Side-chain swaps in a minibinder against a DUF3828 domain-containing protein

The target was a DUF3828 domain-containing protein from Flavobacteriaceae.

Target sequence: MRNTLKIFGLILICFCACKNPKENTDSFTKTKQTETVESKIAILRNTEYNNWLEKNYGFKSWNPTDKDLNLVQEILDKAIDDKEFDFLKKPIKESIESYYRQYVPYVNKNGERLVEINAFCEILENPPSPENGINEWTKMDWHKEYVMVEDGGPCYWRITINIDTMEFKDLMVNGVA

Starting minibinder: MNRELIFEAPVPDDDDDDDDKTVYVYLSINPKRKLAALTVQIRNEKGELLEEQYFFFPLSFLL

Predicted complex (target, then binder):
């Protein structure tokens, strides 16, 4: 409990200048085998990140239906039409499907159903893990591990969708150092 | 293998605890991807891995 809080709750602020930072563990092995349709959207449920949101803010996960996901898309289209994505070199209507997108559903303290969309343009590799006999960089299982990168520019962005109010907020894009 | 230990310290004690834990931070560099990662591990007194996390950043941070 306490160690998990120290690791997650503190880090988002400090890392820009430090020589001694820290980060995430992958406690789950790859789960899905064949029969999975490959998609650039993953819905994160029951991950370490979902647990962290609940533990630290009381934000419980929820299970979107296909109808709910259609609402998410409608609101995202509204953000696109409002030119919120002008930071991209290519028009977002043409490029959005080239991004991998993690949907993180949670309920805020007002009982509203939110979906954070965490987007990235390439699948990261996890570093070597000698304890597990892994001596090279291996592809991250982004269906289970929330992707958090400091900097990296327009490859990394996120937006929060509220399907109960039909609004979006907190569009953020990573900087370029 | 390109992993280096860059930090080792006792877990900071804001919580009274009943075991001694140590944090280890490793740096890994991937020049082909122009990316770096920190691997943060928490281990107990017996050296057993309790937690492990990665933090990713551009290699340019190490200028």
């Amino acid at each position: 409990m306490r160690n998990t809080l120290k690791i997650f709750g503190l880090i988002l602020i400090c890392f820009c200048a430090c020589k001694n930072p820290k980060e995430n563990t992958d406690s789950f092995t790859k789960t899905k085998q064949t029969e999975t349709v490959e998609s650039k959207i993953a819905i994160l449920r029951n991950t370490e990140y979902n647990n962290w949101l609940e533990k630290n803010y009381g934000f419980k996960s929820w299970n979107p239906t296909d109808k709910d996901l259609n609402l998410v898309q409608e609101i995202l289209d509204k953000a696109i039409d409002d030119k919120e994505f002008d930071f991209l070199k290519k028009p977002i209507k043409e490029s959005i499907e080239s991004y991998y997108r993690q949907y993180v559903p949670y309920v805020n303290k007002n009982g509203e159903r939110l979906v954070e969309i965490n987007a990235f343009c390439e699948i990261l590799e996890n570093p070597p893990s000698p304890e597990n006999g892994i001596n090279e960089w291996t592809k991250m299982d982004w269906h289970k591990e929330y992707v958090m990168v400091e900097d990296g520019g327009p490859c990394y962005w996120r937006i929060t969708i509220n399907i109960d109010t039909m609004e979006f907020k907190d569009l953020m894009v990573n900087g370029v150092a | 293998m390109n992993r280096e230990l860059i930090f080792e310290a006792p877990v900071p004690d804001d919580d009274d605890d009943d075991d001694d834990k140590t944090v280890y931070v490793y740096l890994s560099i991937n020049p082909k991807r122009k990316l770096a990662a920190l691997t943060v591990q928490i281990r107990n007194e017996k050296g057993e891995l309790l937690e492990e996390q990665y933090f990713f950043f551009p290699l340019s941070f190490l200028l």

All structures and binding outcomes here were computational predictions, and none was measured.

The first candidate was p.Tyr54Lys, on the binder's fourth strand, where the tyrosine lay against target Asn126 and Pro127. The swap was predicted to stabilize the complex and became the running best. Lysine kept that packing, hydrogen-bonded to Asn126 and formed a salt bridge with target Glu145. Its long aliphatic stem probably stood in for the ring while its amine added charge pairing. The binder also shifted, gaining contacts with target Phe8, Phe15 and Trp137.

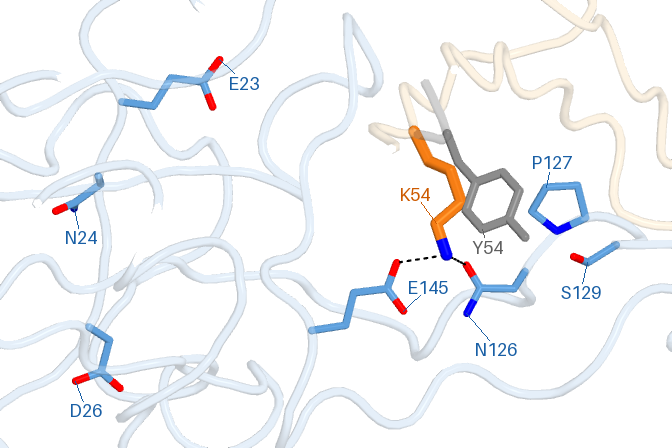
The p.Tyr54Lys swap, with the old side chain in gray, the new one in orange, and target residues including Asn126, Pro127 and Glu145 in blue. In every panel, a dashed line is a polar contact in that particular model; the text follows the consensus of the predictions, so the two can differ.

Next came two loop swaps, p.Asn2His/p.Lys21Thr. Binder Asn2 rested on target Pro130, while binder Lys21 had no consistent partner. Predicted binding was about the same, so neither swap was kept. The histidine only grazed target Pro128, the threonine stayed free, and packing against target Phe8 and Phe15 disappeared, suggesting that the lost contacts contributed little.

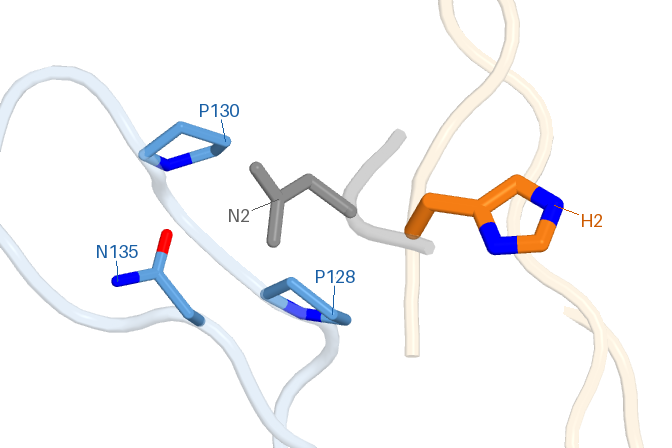
The p.Asn2His swap beside target Pro128, Pro130 and Asn135.

On the third strand, p.Gln41Arg replaced a glutamine that hydrogen-bonded to target Glu131. This candidate underperformed the running best in silico and was dropped. Arginine made a salt bridge with Glu131 and a hydrogen bond to target Ser129, but the binder moved and its Ile29 lost a backbone hydrogen bond to target Trp137. Accommodating the longer side chain may have cost more than the charge pair returned.

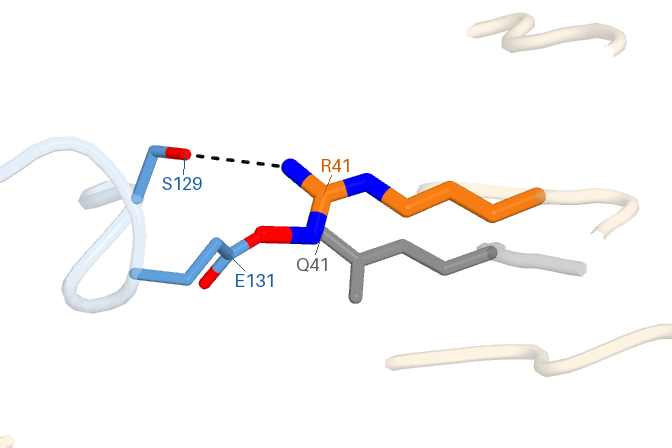
The p.Gln41Arg swap with target Ser129 and Glu131.

With p.Phe55Leu, the change fell on a fourth-strand ring that contacted target Ile11 and Phe15. The candidate was predicted to bind better and took over as the running best. In a shifted pose, leucine nestled against target Leu10, Met148, Val149 and Glu150. The smaller hydrophobic side chain probably fitted more closely against the target strand at 148 to 150. That apparently outweighed losing the binder Ile29 backbone bond and the contact between binder Phe56 and target Val149.

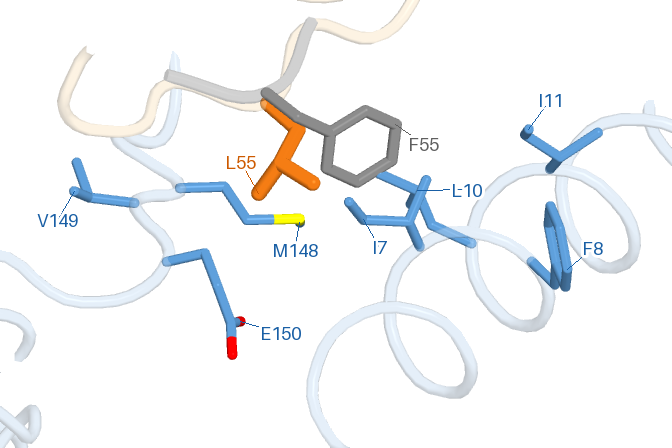
The p.Phe55Leu swap among target Leu10, Ile11, Met148, Val149 and Glu150.

One position along, p.Phe56His altered a residue that packed against target Leu124, Pro127 and Met140 and paired its backbone with those of target Met148 and Glu150. The modelled complex was about as stable as before, and phenylalanine stayed. Histidine preserved the backbone pairing and the Leu124 contact, trading the other packing for hydrogen bonds to target Asn126 and the backbone of target Glu125. Those polar contacts plausibly made up for the lost hydrophobic surface.

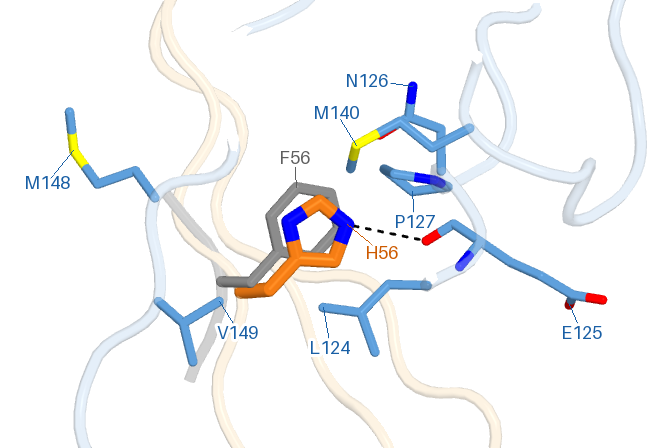
Target Leu124, Glu125, Asn126, Pro127 and Met140 around p.Phe56His.

The second-strand swap p.Ile29Lys replaced an isoleucine that only brushed target Trp137. It made no clear difference in silico and was not adopted. The new residue hydrogen-bonded to Trp137 through the backbone, an interaction that needed no lysine side chain and seemed to add little.

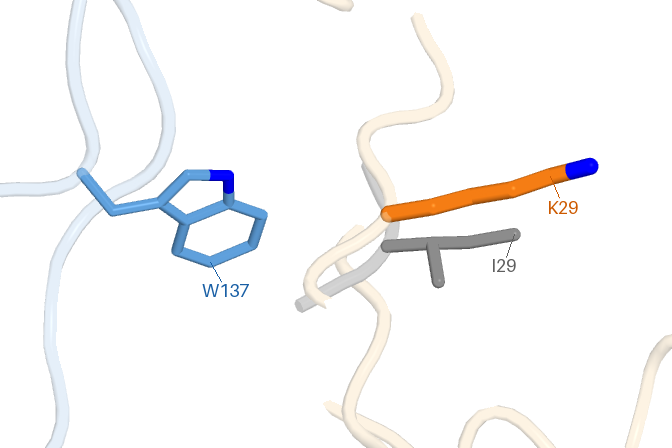
The p.Ile29Lys swap next to target Trp137.

In p.Leu50Gln, the old fourth-strand leucine had no lasting contact with the target. Predicted binding held level, leaving the running best in place. Although the pose moved, glutamine found no partner either, so polarity here probably mattered little to the interface.

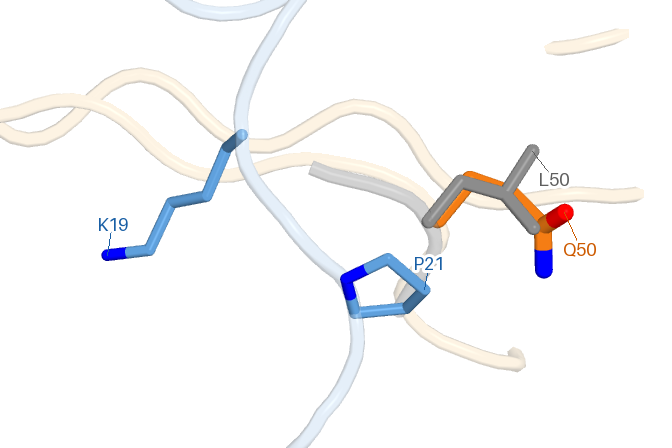
The p.Leu50Gln swap, shown with target Lys19 and Pro21.

Then p.Lys54Leu removed the lysine that lay along target Asn126 and Pro127 and paired with target Glu145. This was predicted to destabilize the complex, and lysine was retained. Leucine maintained the packing but could not form the salt bridge, and extra contacts at binder Phe56 did not compensate. With both tyrosine and leucine trailing lysine, the charged tip looked like the useful feature.

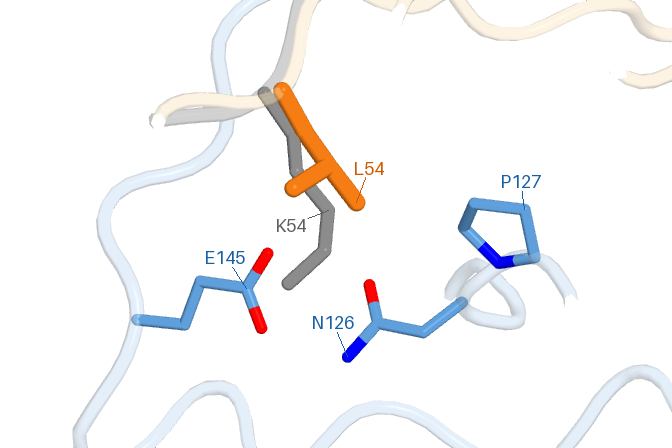
Target Asn126, Pro127 and Glu145 around p.Lys54Leu.

The pair p.Lys21Glu/p.Leu55Tyr changed an unengaged loop lysine and the leucine seated against target Leu10, Met148, Val149 and Glu150. The candidate was predicted to bind worse and was set aside. Glutamate made no regular contact, and tyrosine merely skimmed target Ile13. As the binder moved, its Phe56 lost the backbone bond to target Met148 and its Phe57 came off target Glu150. A ring too bulky for the strand pairing was the likelier cause, though the simultaneous charge reversal could not be excluded.

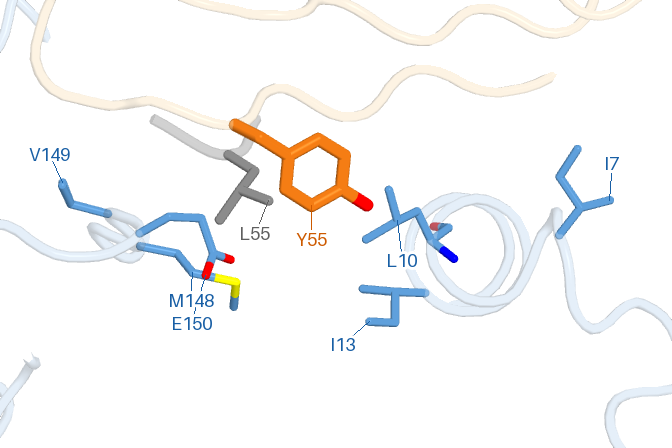
The p.Leu55Tyr swap with target Leu10, Ile13, Met148, Val149 and Glu150.

Another pair, p.Ile29Lys/p.Phe61Leu, replaced the isoleucine at the edge of target Trp137 and a loop phenylalanine lying on target Glu150 and Asp151. It outperformed the running best in silico, and both swaps were carried forward. The pose shifted, with lysine only grazing Trp137 and leucine packing against Asp151 alone. Since p.Ile29Lys had been neutral by itself, the gain presumably came from p.Phe61Leu or from the combination. The contacts did not explain it.

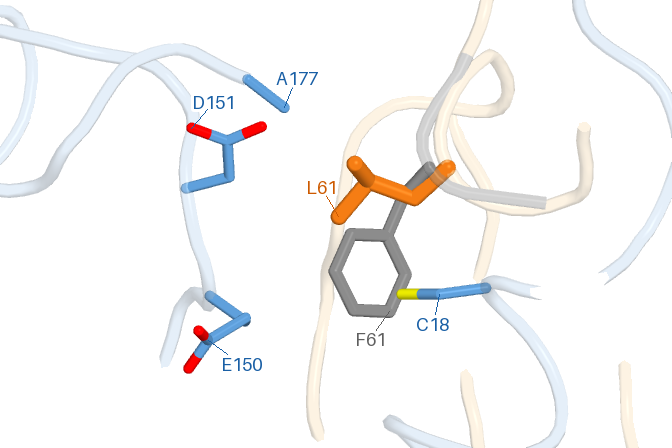
The p.Phe61Leu swap near target Glu150, Asp151 and Ala177, with the old binder superimposed on the new pose.

The swap p.Phe56Leu returned to the ring that sat against target Leu124, Pro127 and Met140, at the residue whose backbone bonded to target Met148 and Glu150. Worse binding was predicted, so the running best stood. Of those contacts, leucine held only the Leu124 packing and the Glu150 bond, and new contacts elsewhere in the shifted pose did not make up the difference. Given that histidine had been tolerated, a flat ring here may have helped keep the strands aligned.

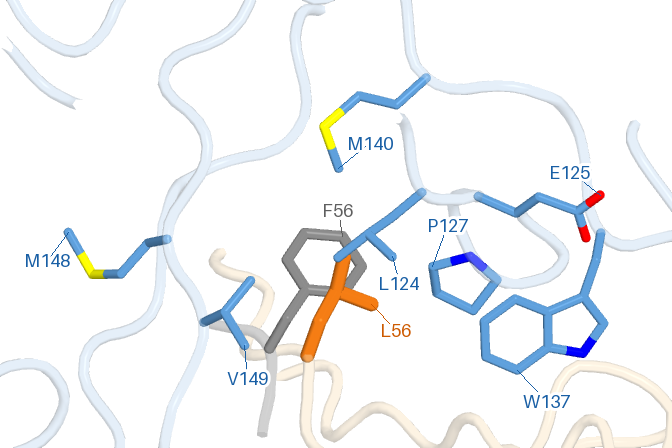
The p.Phe56Leu swap among target Leu124, Pro127, Met140 and Met148.

Also on the fourth strand, p.Gln53Met replaced a glutamine in faint contact with target Leu10 and Trp52. The candidate was predicted to bind about equally well and was not kept. Methionine, in a shifted pose, only just reached target Trp52 and Met148, and apparently found no pocket to reward its hydrophobicity.

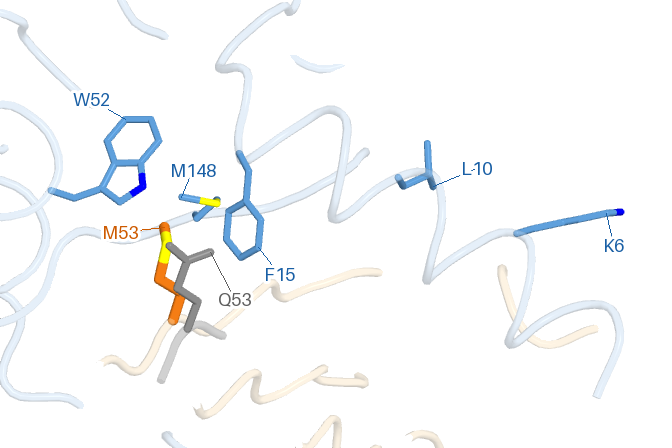
Target Leu10, Trp52 and Met148 near p.Gln53Met.

At the start of the binder's aspartate-rich loop, p.Asp13Pro changed a residue that lightly touched target Met1 and Arg2. Computed stability was essentially unchanged, and aspartate remained. Proline made only glancing contact with target Asn3, so removing a charge and restricting the backbone seemed unimportant at this peripheral site.

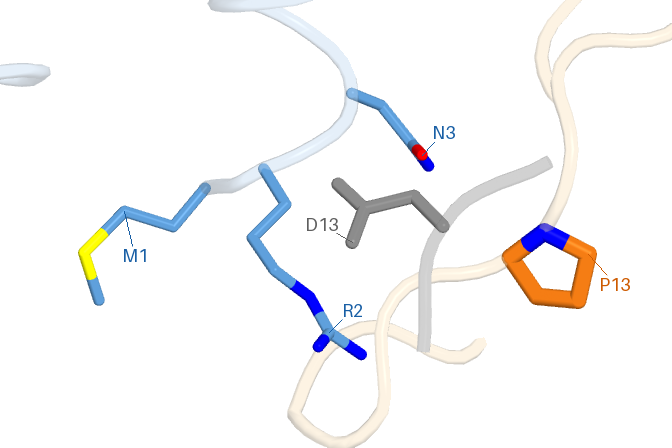
The p.Asp13Pro swap beside target Met1, Arg2 and Asn3.

The reversion p.Leu55Phe put the original ring back where leucine now contacted target Cys14, Met148, Val149 and Glu150. It underperformed in silico and was discarded. The binder repositioned, and phenylalanine packed against target Leu12 and Met148 without holding Val149 or Glu150. This supported the inference that leucine fitted the target strand better than a larger aromatic side chain did.

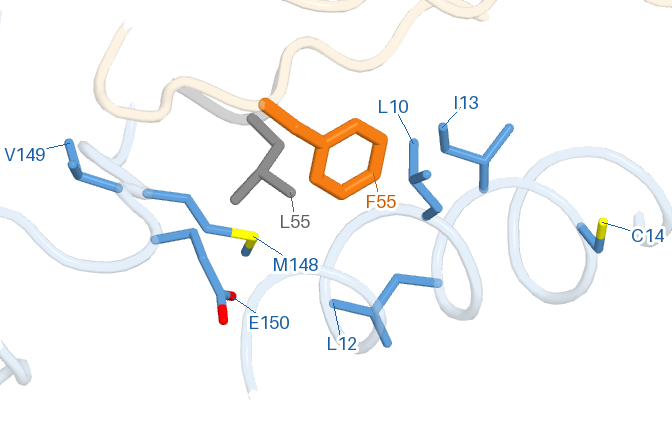
The p.Leu55Phe swap with target Leu12, Cys14, Met148, Val149 and Glu150.

At the binder's C-terminus, p.Leu63Glu replaced a leucine with no persistent target partner. The swap was predicted to be neutral and was left out. Glutamate brushed target Asn3, and the altered pose brought other binder residues onto target Asn3, Ile7 and Cys18. Added contacts with this N-terminal stretch of the target seemed to be worth little.

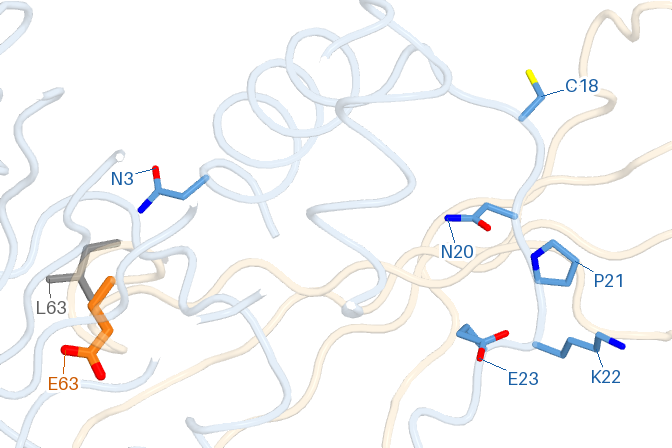
The p.Leu63Glu swap, shown with target Asn3, Cys18 and Lys22.

The third-strand swap p.Leu38His also changed a leucine that lacked a regular target contact in the running best. This candidate was predicted to bind far worse and was rejected. No reliable pose emerged, so there were no new contacts to interpret. One possibility was that leucine supported the binder's own hydrophobic packing, which a polar ring disrupted.

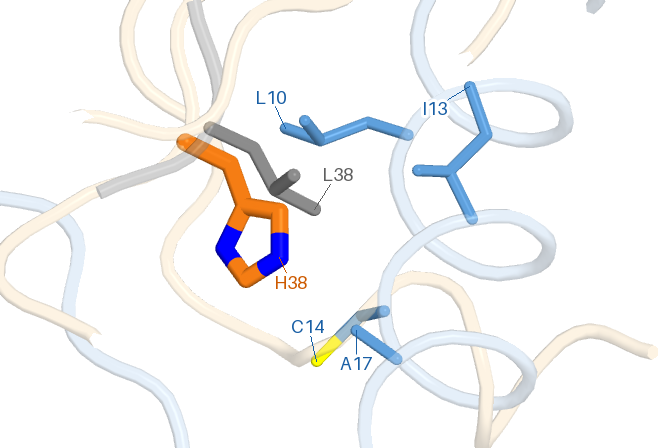
The p.Leu38His variant overlaid on the earlier design's pose, with target Leu10, Ile13, Cys14 and Ala17.

On the same strand, p.Lys34His replaced a lysine that did not consistently reach the target. It roughly matched the running best in silico and was not taken forward. Histidine likewise stayed unengaged, which probably explained the tolerance, although neighbouring binder Leu35 picked up contacts with target Leu124 and Trp137.

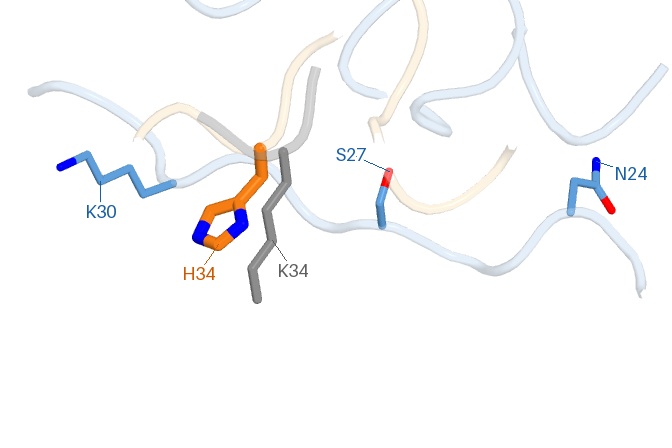
The p.Lys34His swap with target Asn24, Ser27 and Lys30.

With p.Gln53His, the glutamine that skimmed target Leu10 and Trp52 was changed again. Predicted binding neither rose nor fell appreciably, and glutamine stayed. The pose moved, and histidine made only slight contact with Trp52. As with methionine, the side chain appeared too loosely engaged to matter.

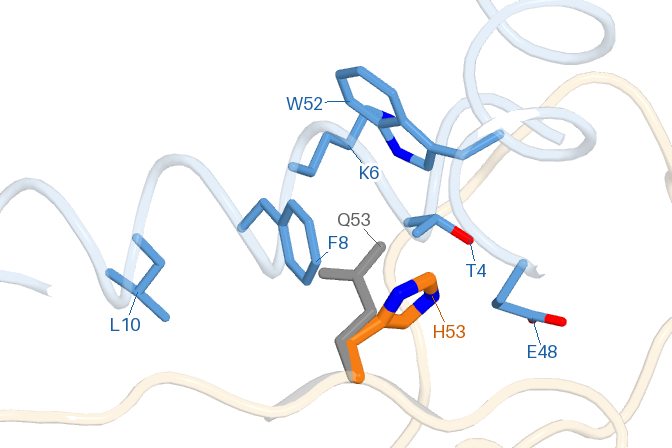
Target Leu10, Glu48 and Trp52 near p.Gln53His.

The best design overall carried p.Ile29Lys/p.Tyr54Lys/p.Phe55Leu/p.Phe61Leu. It was predicted to bind far better than the starting minibinder, with a confidently modelled interface.

Final sequence: MNRELIFEAPVPDDDDDDDDKTVYVYLSKNPKRKLAALTVQIRNEKGELLEEQKLFFPLSLLL

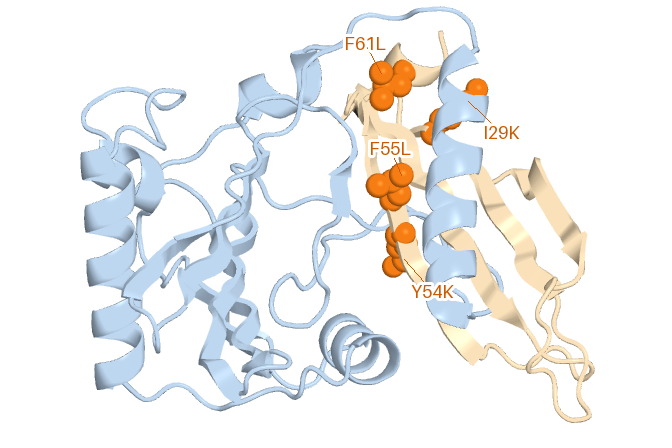
The whole final complex, with the target in pale blue, the binder in pale orange and the side chains that differ from the start as orange spheres.

Taken together, the predictions favored a binder whose fourth strand paired with the target strand from Met148 to Glu150, with binder positions 54 to 56 at the heart of the interface. Position 54 did best with lysine, which could lie along target Asn126 and Pro127 and reach target Glu145. Position 55 preferred leucine to a large aromatic. Position 56 favored a ring, either phenylalanine or histidine, with its backbone bonds intact. Leucine at 61, against target Asp151, was favored in company with lysine at 29.

Around that core, the models retained binder Ser28, Asn30 and Ala37 against target Trp137, binder Asn30 and Arg33 on target Glu125, and binder Arg3, Gln41 and Arg43 on target Glu131. Of these, only position 41 was varied, and glutamine was preferred. Swaps at binder positions 13, 34, 50, 53 and 63 made little predicted difference. The predictions argued against removing the charge at 54, enlarging 55, putting leucine at 56 or arginine at 41, and above all placing histidine at 38, even though the leucine there had no firm contact with the target.